# Side-chain substitutions in a minibinder against a cyanobacterial PIN domain

The starting design was a helical minibinder of 67 residues, modelled against a PIN domain-containing protein from Cyanophyceae. All structures and binding effects described here were predicted by computation, and none was measured experimentally.

Target sequence: MKTVFADTGFWIALLNPKDRWHRKSLTLYQSLEAQQVRVITSEMVLTELLNFFSKFHSFARKEVALRVQQMKQHPNVTVIPQNTKQFDLALELYLQREDKQWSLTDCCSFLIMKELDITTALAHDKHFIQAGFQNLLNDE

Starting binder sequence: MSEVLQRLKSRLKEKYGGSWEDFEEYYTIWGIKDISELVSALAFFMEMFDDDDEEDLELLEELLEEA

The two are predicted to dock like this:
Amino acid sequence: MKTVFADTGFWIALLNPKDRWHRKSLTLYQSLEAQQVRVITSEMVLTELLNFFSKFHSFARKEVALRVQQMKQHPNVTVIPQNTKQFDLALELYLQREDKQWSLTDCCSFLIMKELDITTALAHDKHFIQAGFQNLLNDE
Amino acid sequence: MSEVLQRLKSRLKEKYGGSWEDFEEYYTIWGIKDISELVSALAFFMEMFDDDDEEDLELLEELLEEA
Repeated sequence: MKTVFADTGFWIALLNPKDRWHRKSLTLYQSLEAQQVRVITSEMVLTELLNFFSKFHSFARKEVALRVQQMKQHPNVTVIPQNTKQFDLALELYLQREDKQWSLTDCCSFLIMKELDITTALAHDKHFIQAGFQNLLNDE
Repeated sequence: MSEVLQRLKSRLKEKYGGSWEDFEEYYTIWGIKDISELVSALAFFMEMFDDDDEEDLELLEELLEEA
């Protein structure tokens, strides 16, 4: 069974009809669902997603919250809960890589992917490439 | 309600074209079928596109009051 990690940028693209990646994300998600691909994400990623939409008015905030609730119920989507061990390991990576502009969320995502042997990200952020992973959302 | 809803959908389709068509696929992905949920999603779409057209807003307001 194929497994992918979904980054904040993918979820934003899927939910935001103005995102340049919106059409590609819809197509990609439908294809992955049809193939019953397992999608792994994290509470830290979903926190970033909800925070991104927090600056919009009430309709956007409500819509995104409802879709997050649906994600958590979806049989093919697994949301990794936040915990102290995960946070501490991510912070350690954050400190170690002084040469990168990786967010704490990026570091957490990379460690989850490594632990679960996931090599492919549902993402367009170049940080995933820098960390040695492959992105499914590409310009081509 | 059906006439008001169809009129607003027609106006959004004409105004936003492919973006609207992509958003109709969004409904499918999330299984949005309930009329109140459809109206909420339309409001969300209009909010994201900053649709401040008076007729669009009047149609939306009527739908929100009925839903």

The binder met the target mainly through its second and third helices. On the second, Tyr26, Ile29 and Trp30 lay against a helical surface that included target Leu14, Leu15, Leu26 and Arg67. On the third, Phe44, Phe45, Glu47, Met48 and Phe49 spread across the region around target Pro17 and Phe59. Each trial was compared with the parent sequence, the best design up to that point.

## 1. Phe44→Trp + Leu64→Glu

Binder Phe44 sat among target Pro17, Phe59, Ala60 and Glu63, while Leu64, on the binder's fourth helix, touched target Phe59. The predicted binding outlook for this pair was strongly negative.

The variant could not be placed reliably on the target. The larger indole may have crowded its site, or the carboxylate may have suited target Phe59 poorly. The parent was retained.

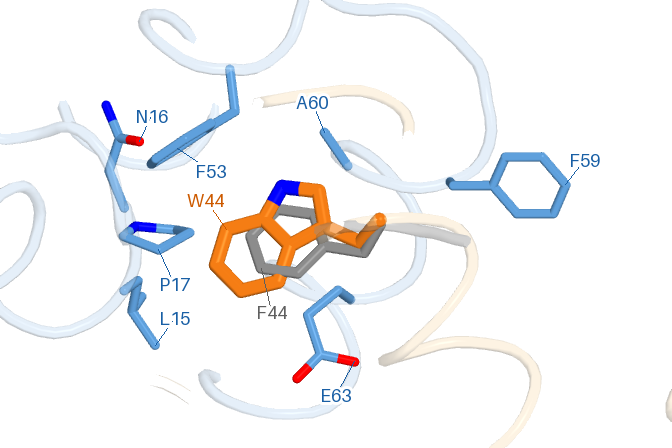
Binder Phe44→Trp near target Pro17, Phe59, Ala60 and Glu63, with the old side chain gray, the new one orange and target residues blue. Throughout, dashed lines are the polar contacts of just the one model drawn; a bond that most other predictions lack is treated as absent in the text.

## 2. Glu37→Gly + Phe49→Met

Glu37, on the binder's third helix, had no persistent partner, whereas Phe49 rested against target Pro17 and Lys18. With both substitutions, the binder was expected to bind about as tightly as before.

Gly37 stayed clear of the target, and Met49 kept the contacts of the ring it replaced. A flexible nonpolar chain could apparently cover this loop too. Neither change was carried forward.

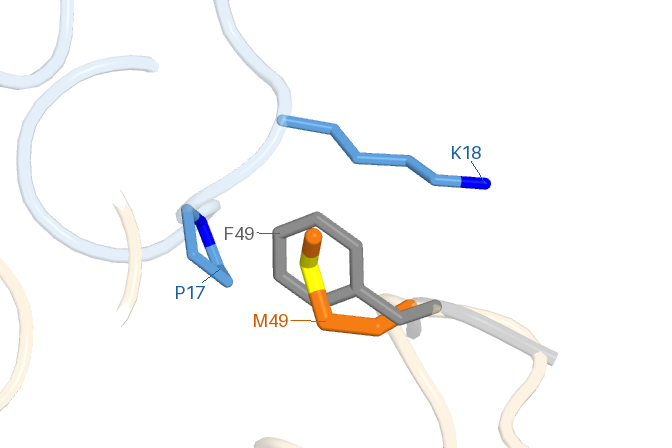
Binder Phe49→Met beside target Pro17 and Lys18.

## 3. Phe44→Met + Glu47→Arg

This trial altered binder Phe44, between target Pro17 and Phe59, together with Glu47, which touched target His57 and Phe59 and hydrogen-bonded to the backbone of Ala60. The complex was predicted to form far less readily.

No dependable binding arrangement emerged. Arginine cannot replace a carboxylate as a hydrogen-bond acceptor, and methionine lacks a broad aromatic face, so either substitution could have been responsible. Both were discarded.

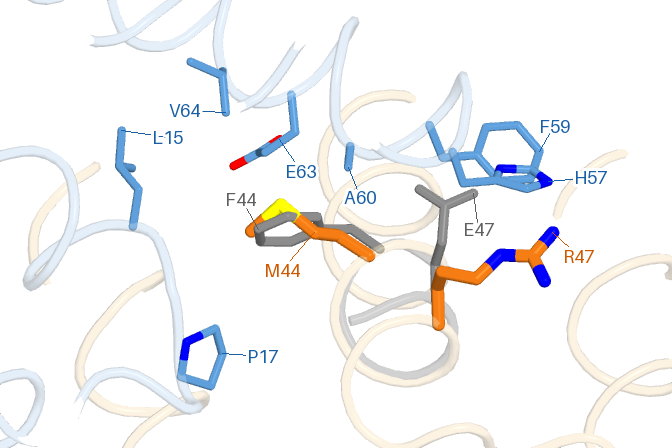
Binder Phe44→Met + Glu47→Arg among target Pro17, His57, Phe59, Ala60 and Glu63.

## 4. Met48→Ile

Met48, on the binder's third helix, bridged target Pro17 and Phe56. After this substitution, the modelled interface was plausibly much less stable.

The position of the binder became uncertain, and it was dropped. Both residues are hydrophobic, which suggested a problem of shape: isoleucine branches close to the backbone and lacks the pliable reach of methionine.

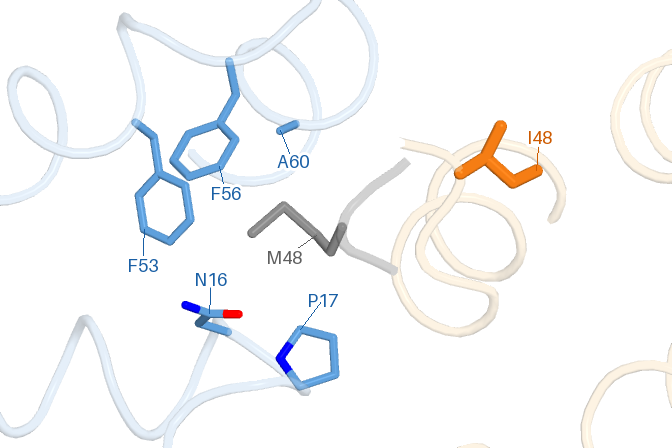
Binder Met48→Ile, laid onto the earlier design's pose, near target Pro17, Phe53 and Phe56.

## 5. Asp22→Arg + Phe49→Lys

Asp22, on the binder's second helix, formed a salt bridge with target Arg23, and binder Phe49 covered target Pro17 and Lys18. Once both substitutions were introduced, the predicted interaction weakened sharply.

Arg22 touched target His22, Arg23 and Leu26, but brought like charges together, while Lys49 only grazed target Lys18. Each substitution put a cation beside a basic residue, probably outweighing a new salt bridge from binder Asp50 to target Lys18. The parent stood.

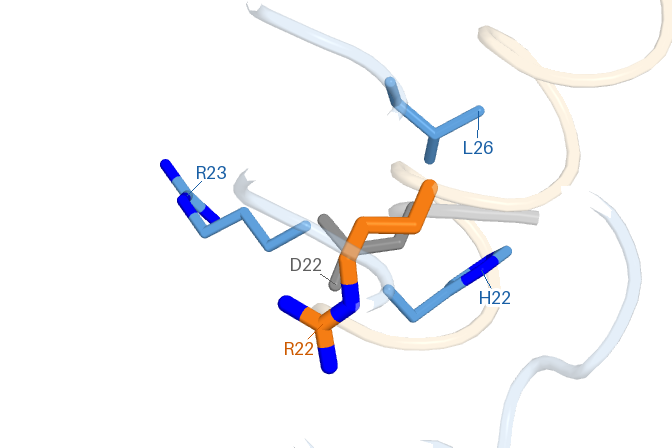
Binder Asp22→Arg beside target His22, Arg23 and Leu26.

## 6. Ala43→Val

Ala43, on the binder's third helix, touched target Phe59. The computed binding outlook for valine was roughly neutral.

Val43 met the same ring, so the site seemed to accommodate extra bulk without rewarding it. Elsewhere, binder Phe23 left target Pro17 and binder Ser40 approached target Phe59. Alanine was kept.

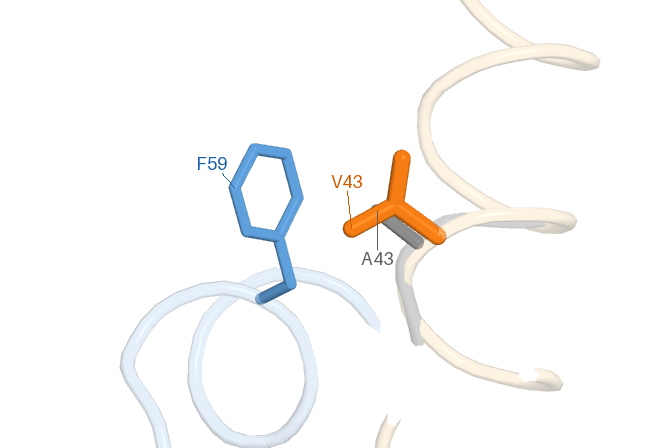
Binder Ala43→Val against target Phe59.

## 7. Tyr26→Ala + Phe45→Gln

Binder Tyr26 lay against target Leu15, Glu63 and Arg67, hydrogen-bonding to Glu63, and binder Phe45 touched target Pro17. With these substitutions, the binder was expected to bind much less tightly.

The model offered no trustworthy placement. Removing a ring from each contacting helix presumably sacrificed too much nonpolar surface, though the separate costs were unknown. The variant was set aside.

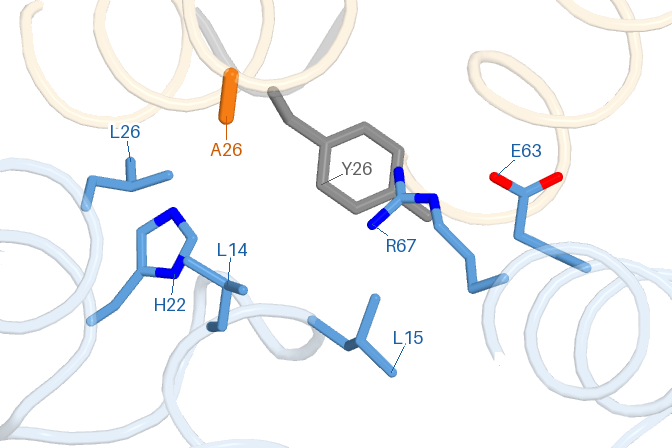
Binder Tyr26→Ala among target Leu15, Leu26, Glu63 and Arg67.

## 8. Phe44→Trp + Leu64→Phe

Binder Phe44 and Leu64, which both touched target Phe59, were each enlarged. The resulting complex was predicted to form far less readily.

Trp44 retained the old contacts and added target Leu15, while Phe64 still met target Phe59. However, binder Phe23 and Phe45 both lost target Pro17, suggesting that the added bulk displaced neighbouring side chains. Tryptophan at 44 was shared with trial 1, making it a suspect, but it was never tested alone. The parent remained.

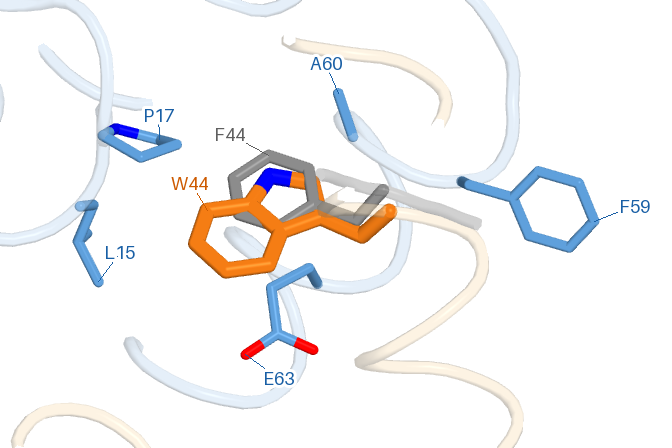
Binder Phe44→Trp among target Leu15, Pro17, Phe59, Ala60 and Glu63.

## 9. Phe23→Tyr

Phe23, on the binder's second helix, touched target Pro17. With the added hydroxyl, the modelled interface was plausibly less stable.

Tyr23 made no lasting contact with the target. That loss was an incomplete explanation, since the same contact had vanished without penalty in trial 6. The hydroxyl may have fitted poorly in nonpolar surroundings, and phenylalanine was retained.

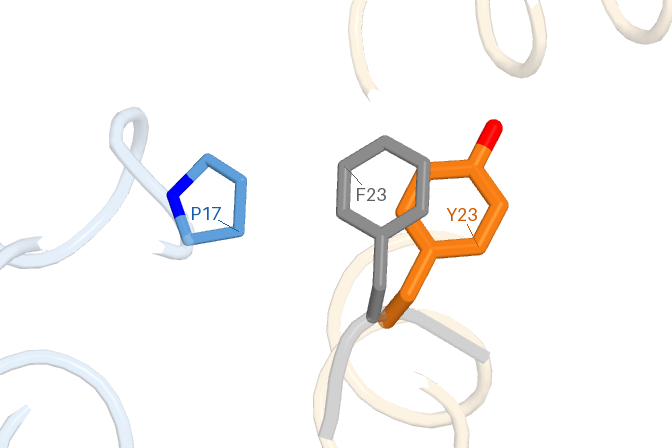
Binder Phe23→Tyr near target Pro17.

## 10. Glu37→Asp + Phe45→Tyr

Binder Glu37 lacked a regular partner, and Phe45 leaned on target Pro17. Once this pair was introduced, the computed interaction weakened.

Asp37 remained unengaged and Tyr45 still touched the proline, so the contacts did little to explain the result. An unsatisfied hydroxyl or the poorer helix propensity of aspartate might have contributed. Neither substitution was adopted.

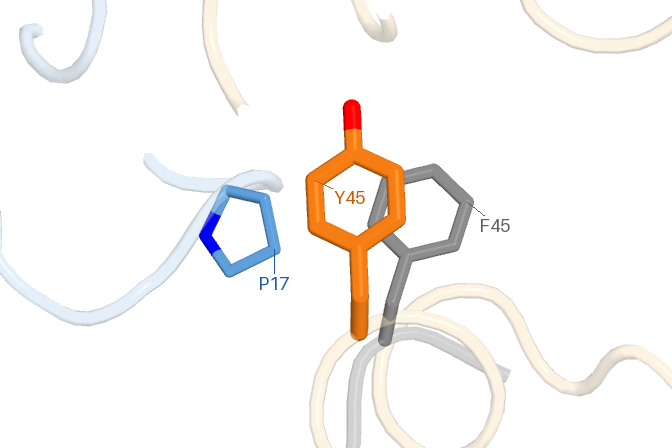
Binder Phe45→Tyr beside target Pro17.

## 11. Ser40→Asn

Ser40, on the binder's third helix, only brushed target Lys62. The predicted binding outlook for asparagine was positive.

Asn40 hydrogen-bonded to the backbone of target Phe59 and lay against both Phe59 and Lys62. Its amide apparently reached a backbone partner that the shorter serine could not. Binder Ile32 also gained contact with target Arg67. This variant became the parent sequence.

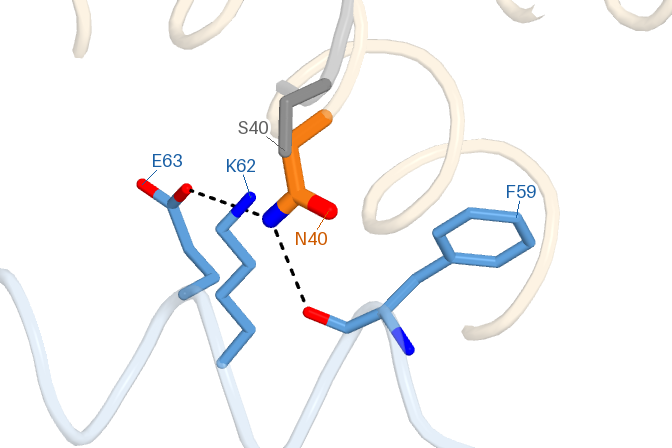
Binder Ser40→Asn beside target Phe59, Lys62 and Glu63.

## 12. Tyr26→Phe

This substitution removed the hydroxyl of binder Tyr26, which hydrogen-bonded to target Glu63 while its ring met Leu15 and Arg67. The binder was expected to bind about as tightly without it.

Phe26 contacted target Leu14, Leu15, Leu26 and Arg67, and neighbouring binder Tyr27 took over the hydrogen bond to target Glu63. This compensation probably made the hydroxyl dispensable. The parent kept tyrosine.

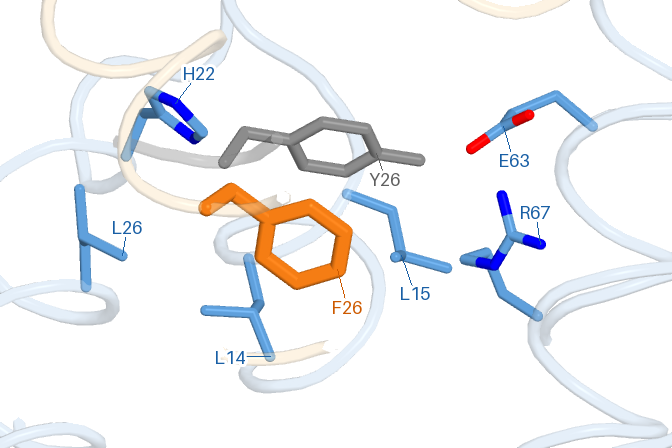
Binder Tyr26→Phe among target Leu14, Leu15, Leu26, Glu63 and Arg67.

## 13. Leu64→Arg

Leu64 provided the fourth helix of the binder with its contact to target Phe59. With arginine there, the complex was predicted to form less readily.

Arg64 scarcely reached the ring. A compact hydrophobic group probably covered Phe59 better than a long charged chain, consistent with the paired glutamate and phenylalanine variants, neither of which had helped. Leucine stayed.

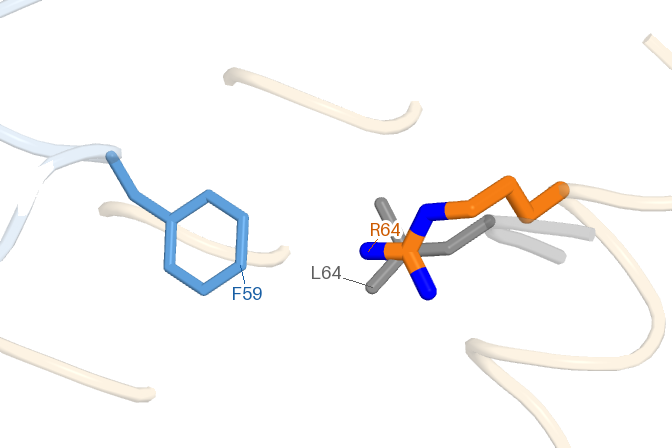
Binder Leu64→Arg near target Phe59.

## 14. Trp30→Tyr + Phe44→Leu

Binder Trp30 touched target Leu14, Leu15, Arg67, Gln70 and Met71, with a backbone hydrogen bond to Gln70. Binder Phe44 now lay among target Leu15, Pro17, Phe53, Ala60 and Glu63. After both substitutions, the modelled interface was plausibly far less stable.

No credible docking was obtained, and the pair was rejected. Leucine may have underfilled its site, or tyrosine may have brought a hydroxyl too close to the target's leucines.

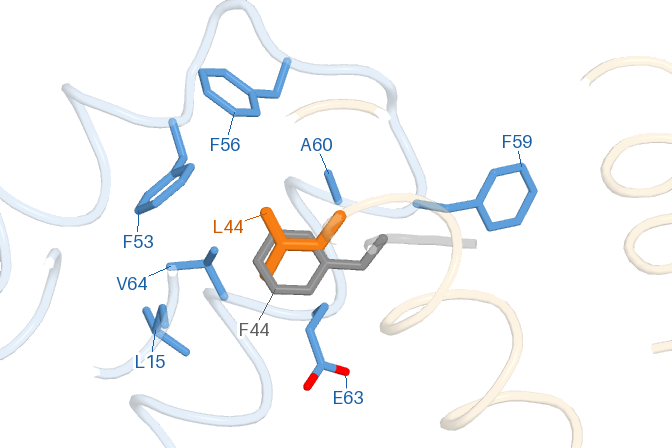
Binder Phe44→Leu among target Leu15, Phe53, Phe59, Ala60 and Glu63.

## 15. Asn40→Lys

Binder Asn40 hydrogen-bonded to the backbone of target Phe59 and touched Lys62. Once lysine was introduced, the predicted interaction weakened greatly.

The binder could no longer be positioned with any certainty. Lysine probably forfeited the amide's hydrogen bond while placing positive charge beside target Lys62, which would explain why it fared worse than serine had. Asparagine was retained.

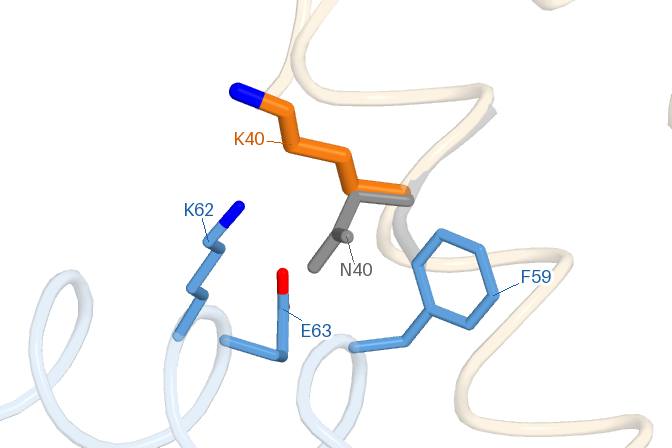
Binder Asn40→Lys near target Phe59, Lys62 and Glu63.

## 16. Ser19→Glu + Trp30→Phe

Ser19, on the binder's second helix, had no consistent target contact, while Trp30 occupied the site between target Leu14, Leu15, Arg67, Gln70 and Met71. The computed binding outlook for the pair was positive.

Phe30 kept the backbone hydrogen bond and the old contacts except target Met71, and Glu19 remained unengaged. A smaller ring without tyrosine's hydroxyl may have fitted better, or glutamate may have complemented the target's basic residues from a distance. The credit could not be divided, and both entered the parent sequence.

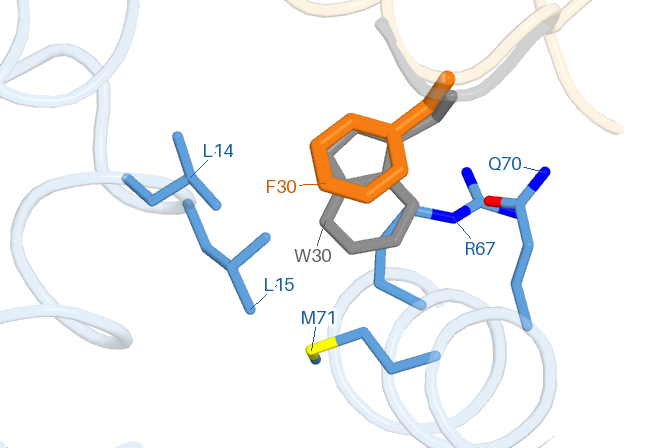
Binder Trp30→Phe among target Leu14, Leu15, Arg67, Gln70 and Met71.

## 17. Phe45→Trp

Phe45, on the binder's third helix, rested against target Pro17. With tryptophan, the binder was expected to bind more tightly.

Trp45 kept the same partner, while binder Phe23 withdrew from it. Proline stacks well against aromatic faces, and the broad indole probably covered it more fully than phenylalanine, tyrosine or glutamine could. The substitution was carried forward.

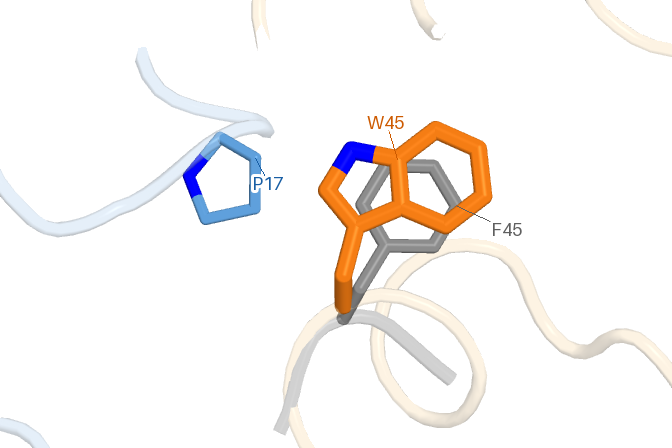
Binder Phe45→Trp against target Pro17.

## 18. Asn40→Ser

Binder Asn40, still engaging target Phe59 and Lys62, was returned to its original identity. The complex was predicted to form less readily.

Ser40 lost the backbone hydrogen bond and only skimmed target Lys62, and binder Glu37 lost contact with target Leu66. The reversal supported the value of the amide in a second sequence background, and asparagine stayed.

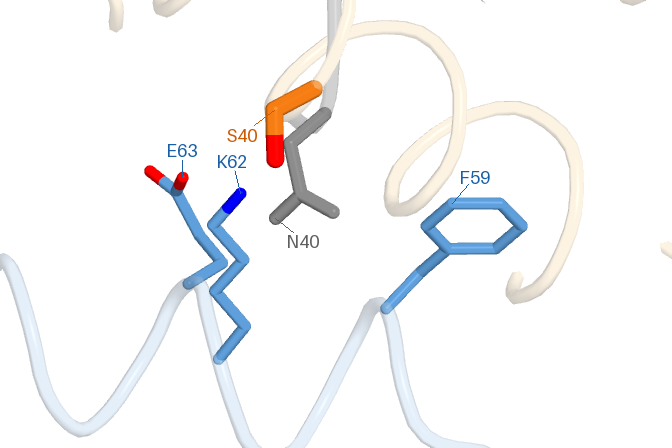
Binder Asn40→Ser beside target Phe59, Lys62 and Glu63.

## The resulting design and the target's preferences

The best design was that of trial 17, carrying Ser19→Glu + Trp30→Phe + Ser40→Asn + Phe45→Trp. Its predicted binding was far better than that of the starting design, and its interface was modelled with confidence.

Final binder sequence: MSEVLQRLKSRLKEKYGGEWEDFEEYYTIFGIKDISELVNALAFWMEMFDDDDEEDLELLEELLEEA

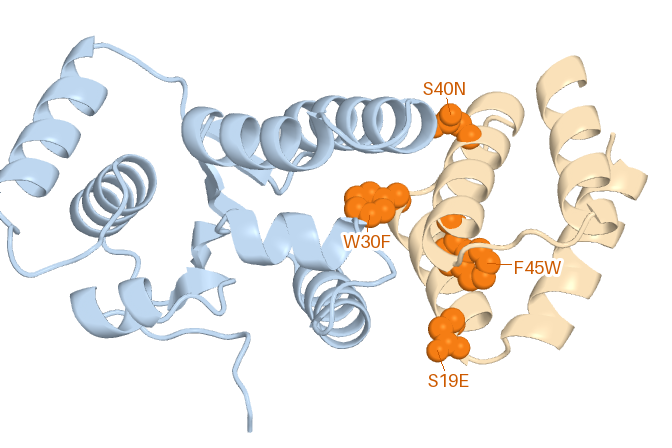
The final complex, with the target pale blue, the binder pale orange and side chains that differ from the start as orange spheres.

The predictions favored hydrophobic coverage of two target regions. Around target Leu14, Leu15 and Leu26, this came from binder Ile29, a tyrosine or phenylalanine at 26, and phenylalanine at 30, which was tested only alongside Glu19. Around target Pro17 and Phe59, they favored tryptophan at binder position 45, unbranched methionine at 48, leucine at 64, phenylalanine or methionine at 49, and alanine or valine at 43. Binder Phe44 appeared worth preserving, since every variant that replaced it fared much worse, although each also carried another substitution.

Among polar contacts, the best-supported was binder Asn40 reaching the backbone of target Phe59. Binder Asp22 and Glu37 formed salt bridges with target Arg23 and Arg67 in the final model, though neither was tested alone. The predictions disfavored positive charge facing target Lys18, Arg23 or Lys62, a charged residue at binder position 64, isoleucine at 48, a hydroxyl on the ring at 23, and the joint removal of the rings at 26 and 45.